# Reading a nanobody interface on a Doc-like protein

The target is a Doc-like protein, or possibly one domain of it. The site of interest combines a helical surface with a neighboring loop rich in hydrophobic side chains, and the binder is a 119-residue nanobody.

Target sequence: MITLEYICKINKKMIERYGGAGIGIRNKNLAISIIDGINQEVFGRVMYPTVEEKISHIVVGIIQGHIFIDANKRTGLATLLILCDKYNIDVNYDKENLAIEIALNKINESDLSNMLKKWNKK

Starting nanobody: QWQLVESGGGLVQAGGSLRLSCTASGFTPVILATGWYRQTAGNEREWVAFIGSFGITYYADSVKGRFTISRDNAKNTVYLQMNSLKPEDTAVYYCATATYSGGRVTEYWGQGTPVTVSS

Folding the sequences together gives this model.
């Protein structure tokens, strides 16, 4: 789906283009667990079986997990848009507000997954 | 070392409610998911609900609309709110947590908390 290395490149670009306090990962163990977690089987159950649930886990993990020193919202939104484009999901939402509402937990991981499923016309 | 402690079980009348708690005590690795299972005598454990590290929830069909799983990260606690309880919900309820470290998932079980729903 996407590598932590690629997401780190997105974070670097967001800070270089728009500014910020610093480039790079704040919490490496959490960052690794977010990316590796999308394919884990837990007690015999796949936690994130669909593309939408995998995307939601990554994006919410970036934003709410605060895995970068700075630009977590910008990085999370850019990652969402890249993944939605890759999987032909048309984001039908105000993009500026989407990242903010995720950060405030007004849109949680389950909410975002359900929204992506509605936007994915497959 | 760390452990899972369930609480909140007991005896309740049909139609009533209980809230179960699962608290991780001690040092806790990165948690991938926490869930609830239940077991009656002579049967295998039955999955009830899971919550992911950022709040995605899943429910068994038999409890959808009646049970709600939630997390309080400040207290390191996962709750199972059980409403509209039925006699068939009678079981020992187990908390189960999966952690991730060093490329490996490690799975832990609590000791169980008994729930009895009477007619």
């Amino acid at each position: 789906m996407i590598t932590l290395e690629y997401i780190c490149k997105i974070n670097k670009k967001m800070i270089e283009r728009y500014g910020g306090a610093g480039i790079g990962i704040r919490n490496k163990n959490l960052a690794i667990s977010i990316i590796d977690g999308i394919n884990q089987e837990v007690f015999g159950r796949v936690m994130y079986p669909t593309v939408e649930e995998k995307i939601s886990h990554i994006v919410v993990g970036i934003i709410q997990g605060h895995i970068f020193i700075d630009a977590n919202k910008r990085t999370g939104l850019a990652t969402l848009l890249i993944l939605c484009d890759k999987y032909n999901i048309d984001v039908n939402y105000d993009k500026e507000n989407l990242a903010i509402e995720i950060a405030l937990n007004k849109i949680n991981e389950s909410d975002l997954s359900n929204m992506l499923k509605k936007w994915n016309k497959k | 070392q760390w452990q899972l402690v369930e609480s909140g079980g007991g005896l309740v009348q049909a139609g009533g409610s209980l809230r179960l708690s699962c608290t991780a005590s001690g040092f806790t690795p990165v948690i991938l998911a926490t869930g609830w299972y239940r077991q009656t005598a002579g049967n295998e454990r039955e999955w009830v609900a899971f919550i992911g590290s950022f709040g995605i929830t899943y429910y068994a069909d038999s409890v959808k609309g009646r049970f709600t799983i939630s997390r309080d990260n400040a207290k390191n606690t996962v709750y199972l709110q059980m409403n509209s309880l039925k006699p068939e919900d009678t079981a020992v309820y187990y908390c189960a947590t999966a952690t991730y470290s060093g490329g490996r998932v490690t799975e832990y079980w609590g000791q169980g908390t008994p729930v009895t729903v009477s007619s």

Every structure and every effect on binding here comes from computation, not experiment. Numbering is sequential along each chain rather than following an antibody scheme.

At the start, the nanobody's CDR2 loop sets Phe54 against the target's helices and places Ile56 and Tyr58 near target Glu53. Framework and CDR3 residues surround target Phe43, while CDR1 touches target Ser33, Gln40 and Met47. Each mutant is built on the running best, initially this design.

## CDR2 and the target's loop

The Phe50 to Ser mutant is set against the running best, and its predicted binding is indistinguishable. The CDR2 ring lies against target Phe43, Arg45 and Met47, whereas serine finds no lasting partner. Those ring contacts seem dispensable here, but with nothing gained, Phe50 stays.

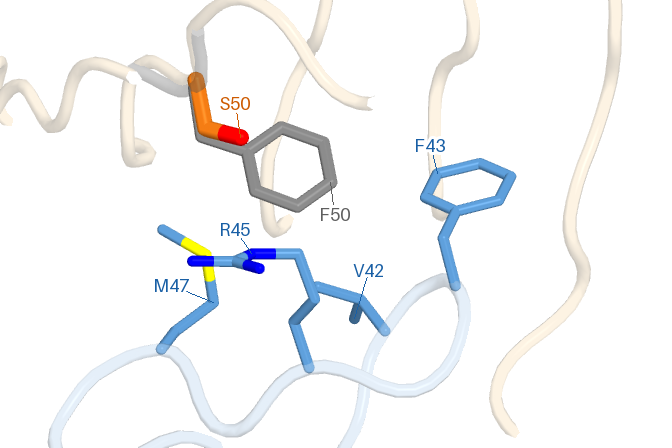
Phe50 to Ser, with the old side chain gray, the new one orange, and target Val42, Phe43, Arg45 and Met47 blue. Throughout, dashed lines are the polar contacts of just the one model drawn; the discussion ignores those that don't recur across predictions.

For Gly52 to Phe, predicted affinity is severely compromised. This CDR2 glycine only grazes target Met47 and Tyr48, and the mutant cannot be placed reliably on the target. A rigid ring may be too large for the gap.

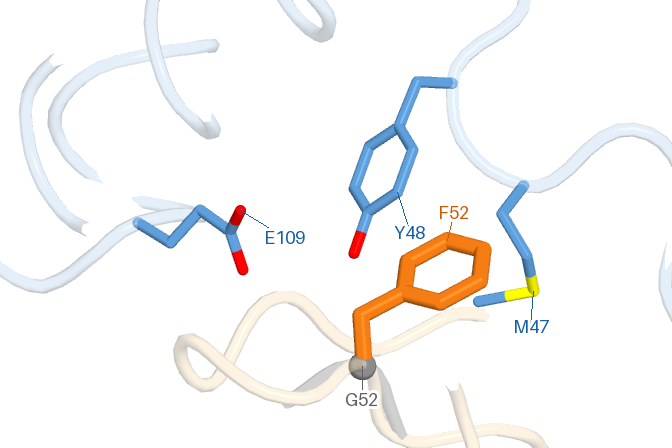
Gly52 to Phe, overlaid on the earlier design's pose, beside target Met47, Tyr48 and Glu109.

Taken on its own, Gly52 to Leu appears binding-neutral in the model. Leucine reaches target Met47 and Tyr48, while binder Leu32 shifts from target Gln40 to Val42. The gap can evidently hold a flexible side chain, but the added packing brings no clear benefit, and the swap is not kept.

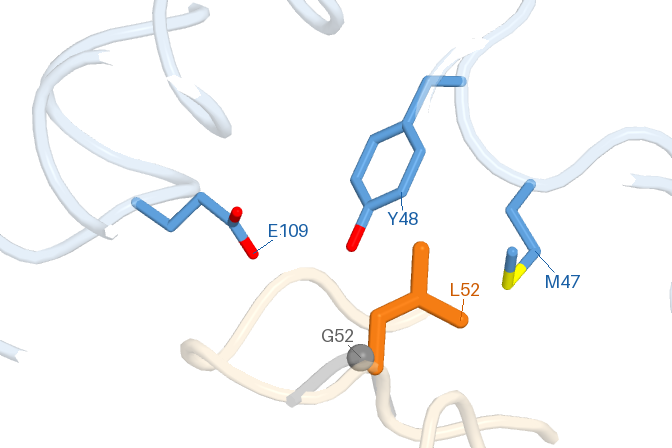
Gly52 to Leu, beside target Met47, Tyr48 and Glu109.

Together, Ile56 to Thr and Tyr58 to Lys push predicted binding upward. Threonine gives up some of isoleucine's packing but keeps target Tyr48 and the backbone hydrogen bond to target Glu109, adding another hydrogen bond to that glutamate. Lysine trades tyrosine's packing and hydrogen bonds with target Met47 and Glu53 for a salt bridge to Glu53. A hydroxyl and a positive charge plausibly suit this acidic patch, though neither swap can be credited alone. Both enter the running best.

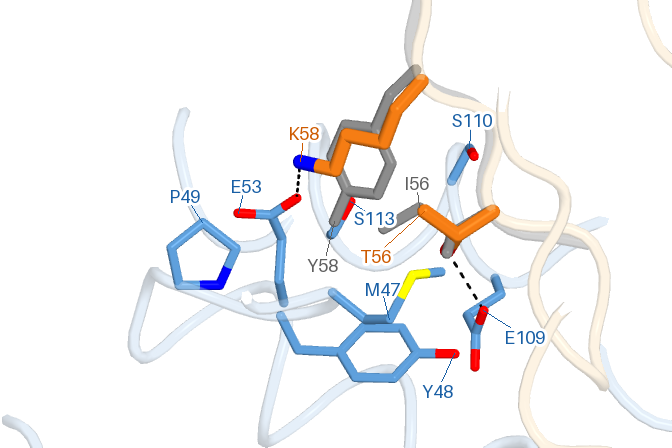
Ile56 to Thr and Tyr58 to Lys, near target Met47, Tyr48, Glu53, Glu109 and Ser110.

Set against the running best, Phe50 to Trp shows much the same predicted binding. Phenylalanine here touches target Arg45 and Met47, and the larger indole keeps only Met47. Extra aromatic surface seems to offer nothing, so Phe50 remains.

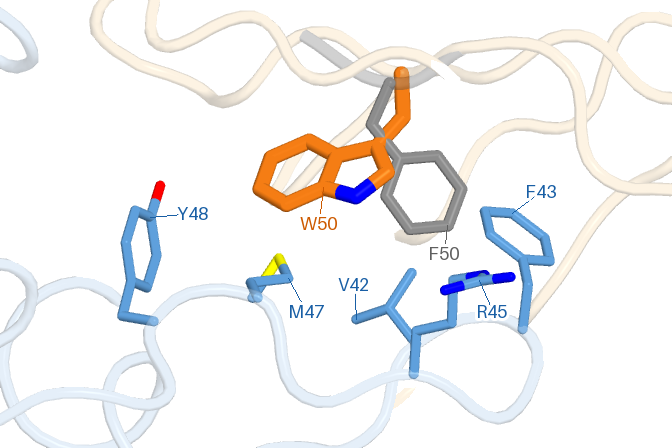
Phe50 to Trp, beside target Val42, Phe43, Arg45, Met47 and Tyr48.

## Around the three CDRs

With Val30 to Ile in CDR1, predicted affinity is essentially unaltered. Isoleucine keeps valine's contacts with target Asn29 and Leu30 and adds Ser33, but binder Leu32 and Tyr100 both lose target Gln40. The changes may offset each other, and Val30 stays.

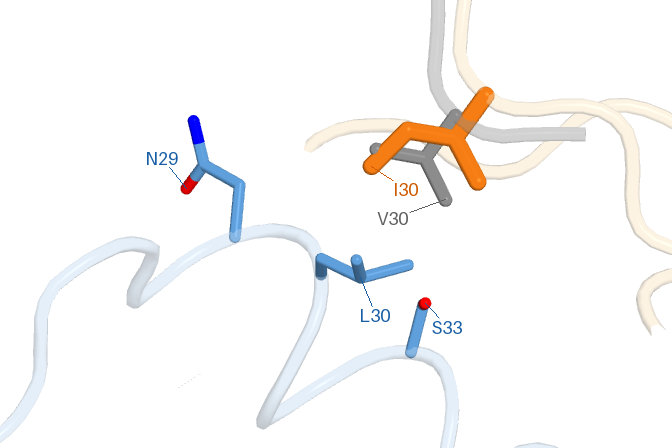
Val30 to Ile, beside target Asn29, Leu30 and Ser33.

By itself, Ala98 to Trp in CDR3 appears to strongly disfavor modelled binding. Alanine fits against target Val42 and Phe43. Tryptophan retains only Val42, and binder Leu32 loses target Gln40 and Val42. The bulky ring probably disturbs a close fit around the loop, so alanine is retained.

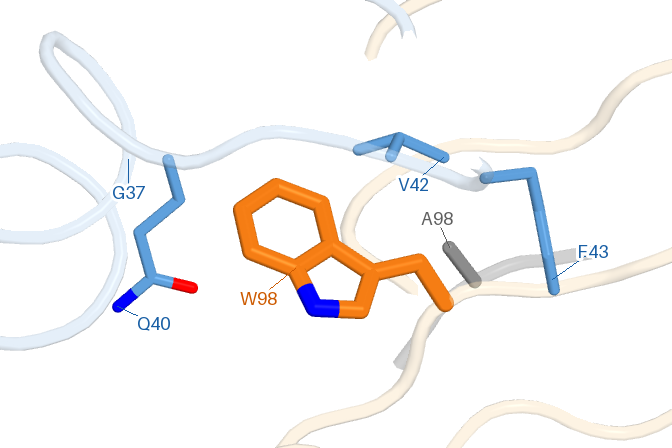
Ala98 to Trp, beside target Gly37, Gln40, Val42 and Phe43.

Thr56 to Asp in CDR2 pushes predicted binding downward. Aspartate still touches target Glu109, but the hydrogen bonds to it vanish, as does the contact with target Tyr48. Repulsion between neighboring carboxylates is a likely cause, and Thr56 stays.

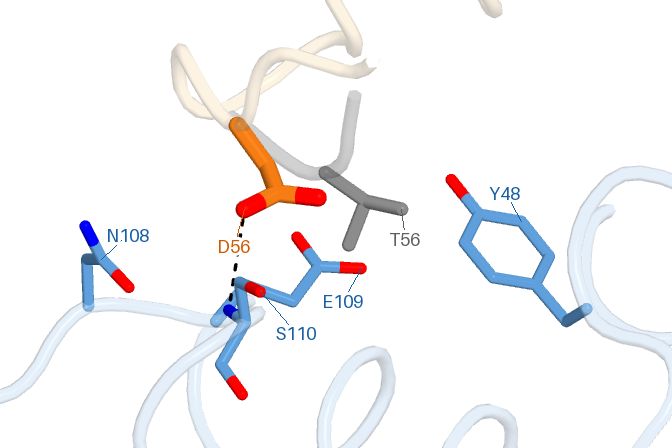
Thr56 to Asp, beside target Tyr48, Asn108, Glu109 and Ser110.

The CDR3 mutant combining Thr97 to Asn and Tyr100 to Asp is inferior to the running best in predicted binding. Position 97 only brushes target Phe43 either way. Tyr100 spans target Ser33, Asp36 and Gln40 and hydrogen-bonds to Asp36, whereas aspartate touches and bonds to Ser33 alone. Shorter reach and a negative charge near target Asp36 could explain the result, although the swaps are not tested separately. Neither is kept.

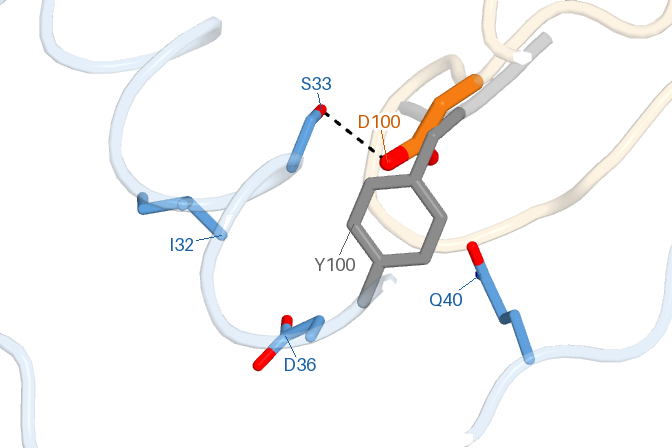
Tyr100 to Asp, beside target Ile32, Ser33, Asp36 and Gln40.

## CDR2 beside target Tyr48 and Glu109

For Gly52 to Leu, now alongside binder Thr56 and Lys58, predicted affinity is improved. Where glycine merely skims target Tyr48, leucine rests on both Met47 and Tyr48. Binder Lys58 gains a hydrogen bond to the target Met47 backbone, and binder Thr56 gains one to target Ser110 while losing its backbone bond to Glu109. The same swap is neutral in the starting design, which suggests that its value depends on its neighbors. Leu52 joins the running best.

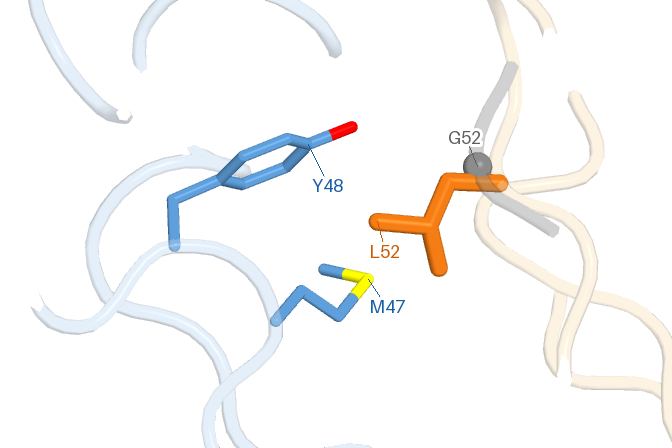
Gly52 to Leu, beside target Met47 and Tyr48.

Taken on its own, Leu52 to Thr appears to favor computed binding. Threonine preserves the packing against target Met47 and Tyr48 and adds hydrogen bonds to target Tyr48 and Glu109. Binder Phe54 also gains packing and a backbone-to-backbone hydrogen bond with that glutamate. A compact, partly polar side chain may fit this spot better, though the contacts do not show which change matters most. Thr52 is carried forward.

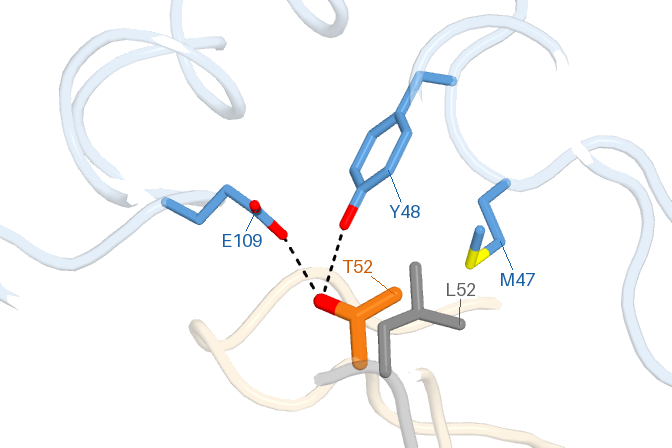
Leu52 to Thr, beside target Met47, Tyr48 and Glu109.

Thr56 to Tyr pushes predicted binding sharply downward. Tyrosine touches more of the target and hydrogen-bonds to its Glu53, but threonine's bonds to target Glu109 disappear, along with binder Lys58's salt bridge to Glu53. The ring may be displacing its neighbor from a useful partner, so broader contact need not help. Thr56 stays.

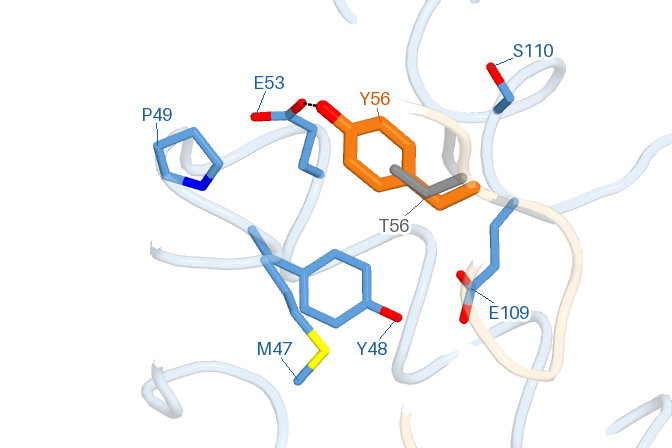
Thr56 to Tyr, near target Tyr48, Glu53, Glu109 and Ser110.

## Across the helices and the loop

The mutant pairing Lys58 to Leu with Val105 to Leu is set against the running best, and its predicted binding is far inferior. Leu58 cannot form the salt bridge to target Glu53 and makes no stable contact, while CDR3 position 105 touches target Gln40 before and after. The lost charge pair is the likelier cause, but a cost at 105 cannot be excluded. Both swaps are dropped.

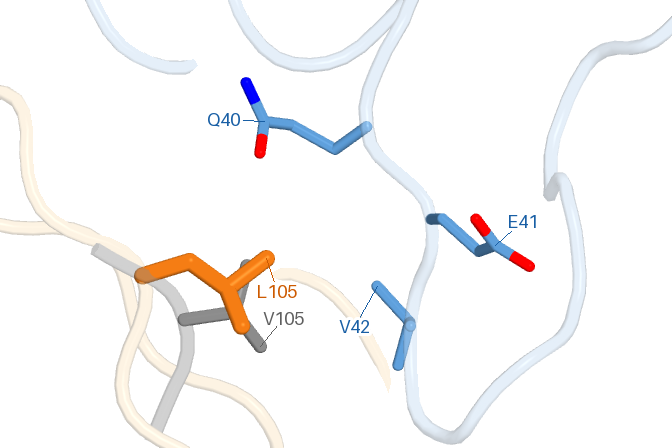
Val105 to Leu, beside target Gln40, Glu41 and Val42.

With Phe54 to His and Ala96 to Gln, predicted affinity is heavily compromised. Phe54 nestles among target Ile34, His57, Val60, Gly61, Gln64, Gly65 and Glu109, and Ala96 in CDR3 meets target Phe43. The mutant has no trustworthy modelled placement, so its contacts cannot explain the result. A more polar ring at 54, crowding at 96, or both could be responsible, and neither swap is kept.

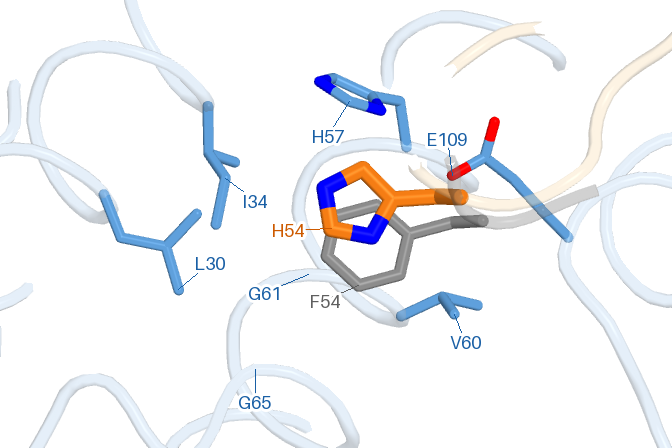
Phe54 to His, near target Ile34, His57, Val60, Gly61, Gly65 and Glu109.

On its own, Phe50 to Asp appears to strongly disfavor predicted binding. Aspartate forms a salt bridge with target Arg45 but gives up the ring's packing along the loop, and binder Thr52 loses its contact with target Met47 and its hydrogen bond to Tyr48. Since serine is tolerated in the starting design, ring loss alone is an unconvincing explanation. Placing a charge against a largely hydrophobic surface probably costs more than the salt bridge returns. Phe50 stays.

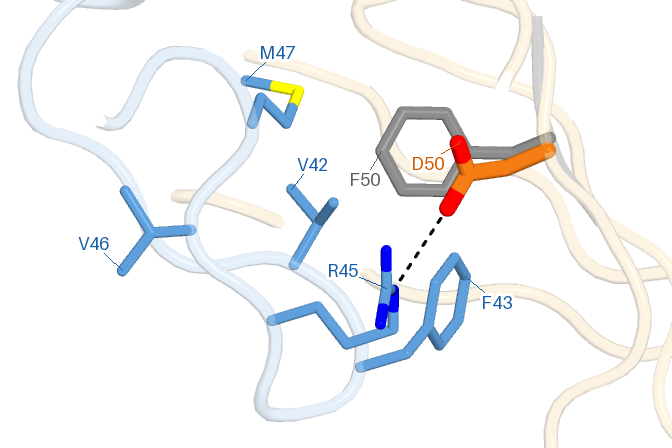
Phe50 to Asp, beside target Val42, Phe43, Arg45, Val46 and Met47.

Together, Leu32 to Tyr and Phe54 to Tyr drive predicted binding steeply downward. In CDR1, position 32 leaves target Val42 and Met47 for Ser33, Gly37 and Gln40, hydrogen-bonding to the Ser33 backbone. Tyr54 keeps the backbone bond with target Glu109 but loses Ile34, His57 and Gly65. Its hydroxyl may stop the ring from seating fully, though either swap could carry the penalty. Both are discarded.

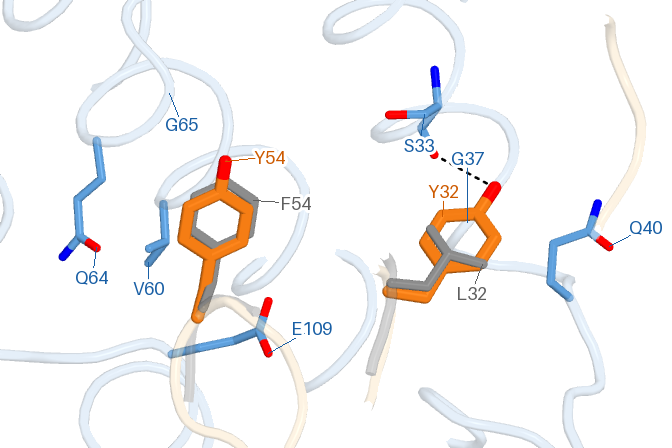
Leu32 to Tyr and Phe54 to Tyr, near target Ser33, Gly37, Gln40, Val60, Gln64 and Glu109.

Compared with the running best, the mutant carrying Phe54 to Arg and Ala98 to Tyr is predicted to bind far more weakly. Of phenylalanine's partners, arginine retains only target Glu109. Tyr98 keeps alanine's contacts and hydrogen-bonds to the backbone of target Phe43, but binder Glu107 loses its own bond and packing there. Lost helix packing and crowding at the loop may both contribute, and neither swap is kept.

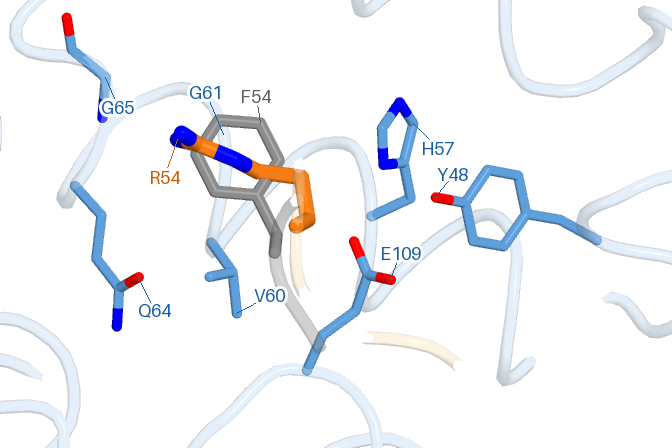
Phe54 to Arg, near target His57, Val60, Gly61, Gln64, Gly65 and Glu109.

For Val30 to Pro with Thr56 to Val, predicted affinity is about unaltered. Proline keeps target Leu30 and Ser33 and adds Asn29. Val56 touches target Glu109 without threonine's hydrogen bonds, and binder Thr52 and Phe54 lose their hydrogen bonds too. The contacts do not explain why this costs so little: compact shape may matter more than those bonds, or proline may compensate. The running best is unchanged.

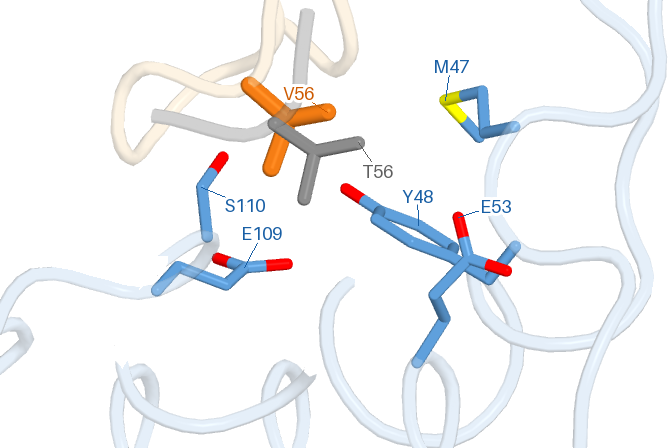
Thr56 to Val, beside target Met47, Tyr48, Glu53, Glu109 and Ser110.

## The whole interface

The best design overall carries Gly52 to Thr, Ile56 to Thr and Tyr58 to Lys, all in CDR2. Its interface is confidently modelled, and its predicted binding is far better than that of the starting design.

Final nanobody: QWQLVESGGGLVQAGGSLRLSCTASGFTPVILATGWYRQTAGNEREWVAFITSFGTTKYADSVKGRFTISRDNAKNTVYLQMNSLKPEDTAVYYCATATYSGGRVTEYWGQGTPVTVSS

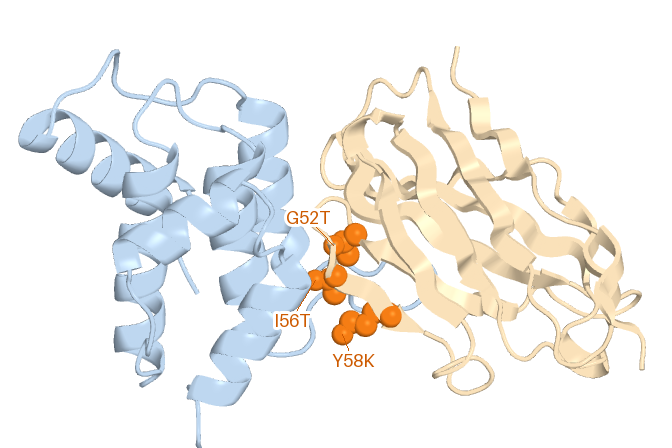
The final complex, with the target pale blue, the binder pale orange, and side chains that differ from the start as orange spheres.

The predictions favor a binder that meets the target's Tyr48, Glu53 and Glu109 with compact side chains at 52 and 56 and a positive charge at 58. Threonine serves well at both compact positions, although its hydrogen bonds may not be essential, and lysine supplies the charge. They also favor keeping binder Phe54 against the helices, small residues at 96 and 98 beside target Phe43, and binder Tyr100 near target Asp36, though the evidence for 54, 96 and 100 comes only from paired swaps.

Binder positions 30 and 50 are more forgiving, accepting the uncharged replacements tried. The changes to avoid, according to the predictions, are aromatic rings at 52, 56 or 98 and aspartate at 50 or 56, even when they offer a new hydrogen bond or salt bridge.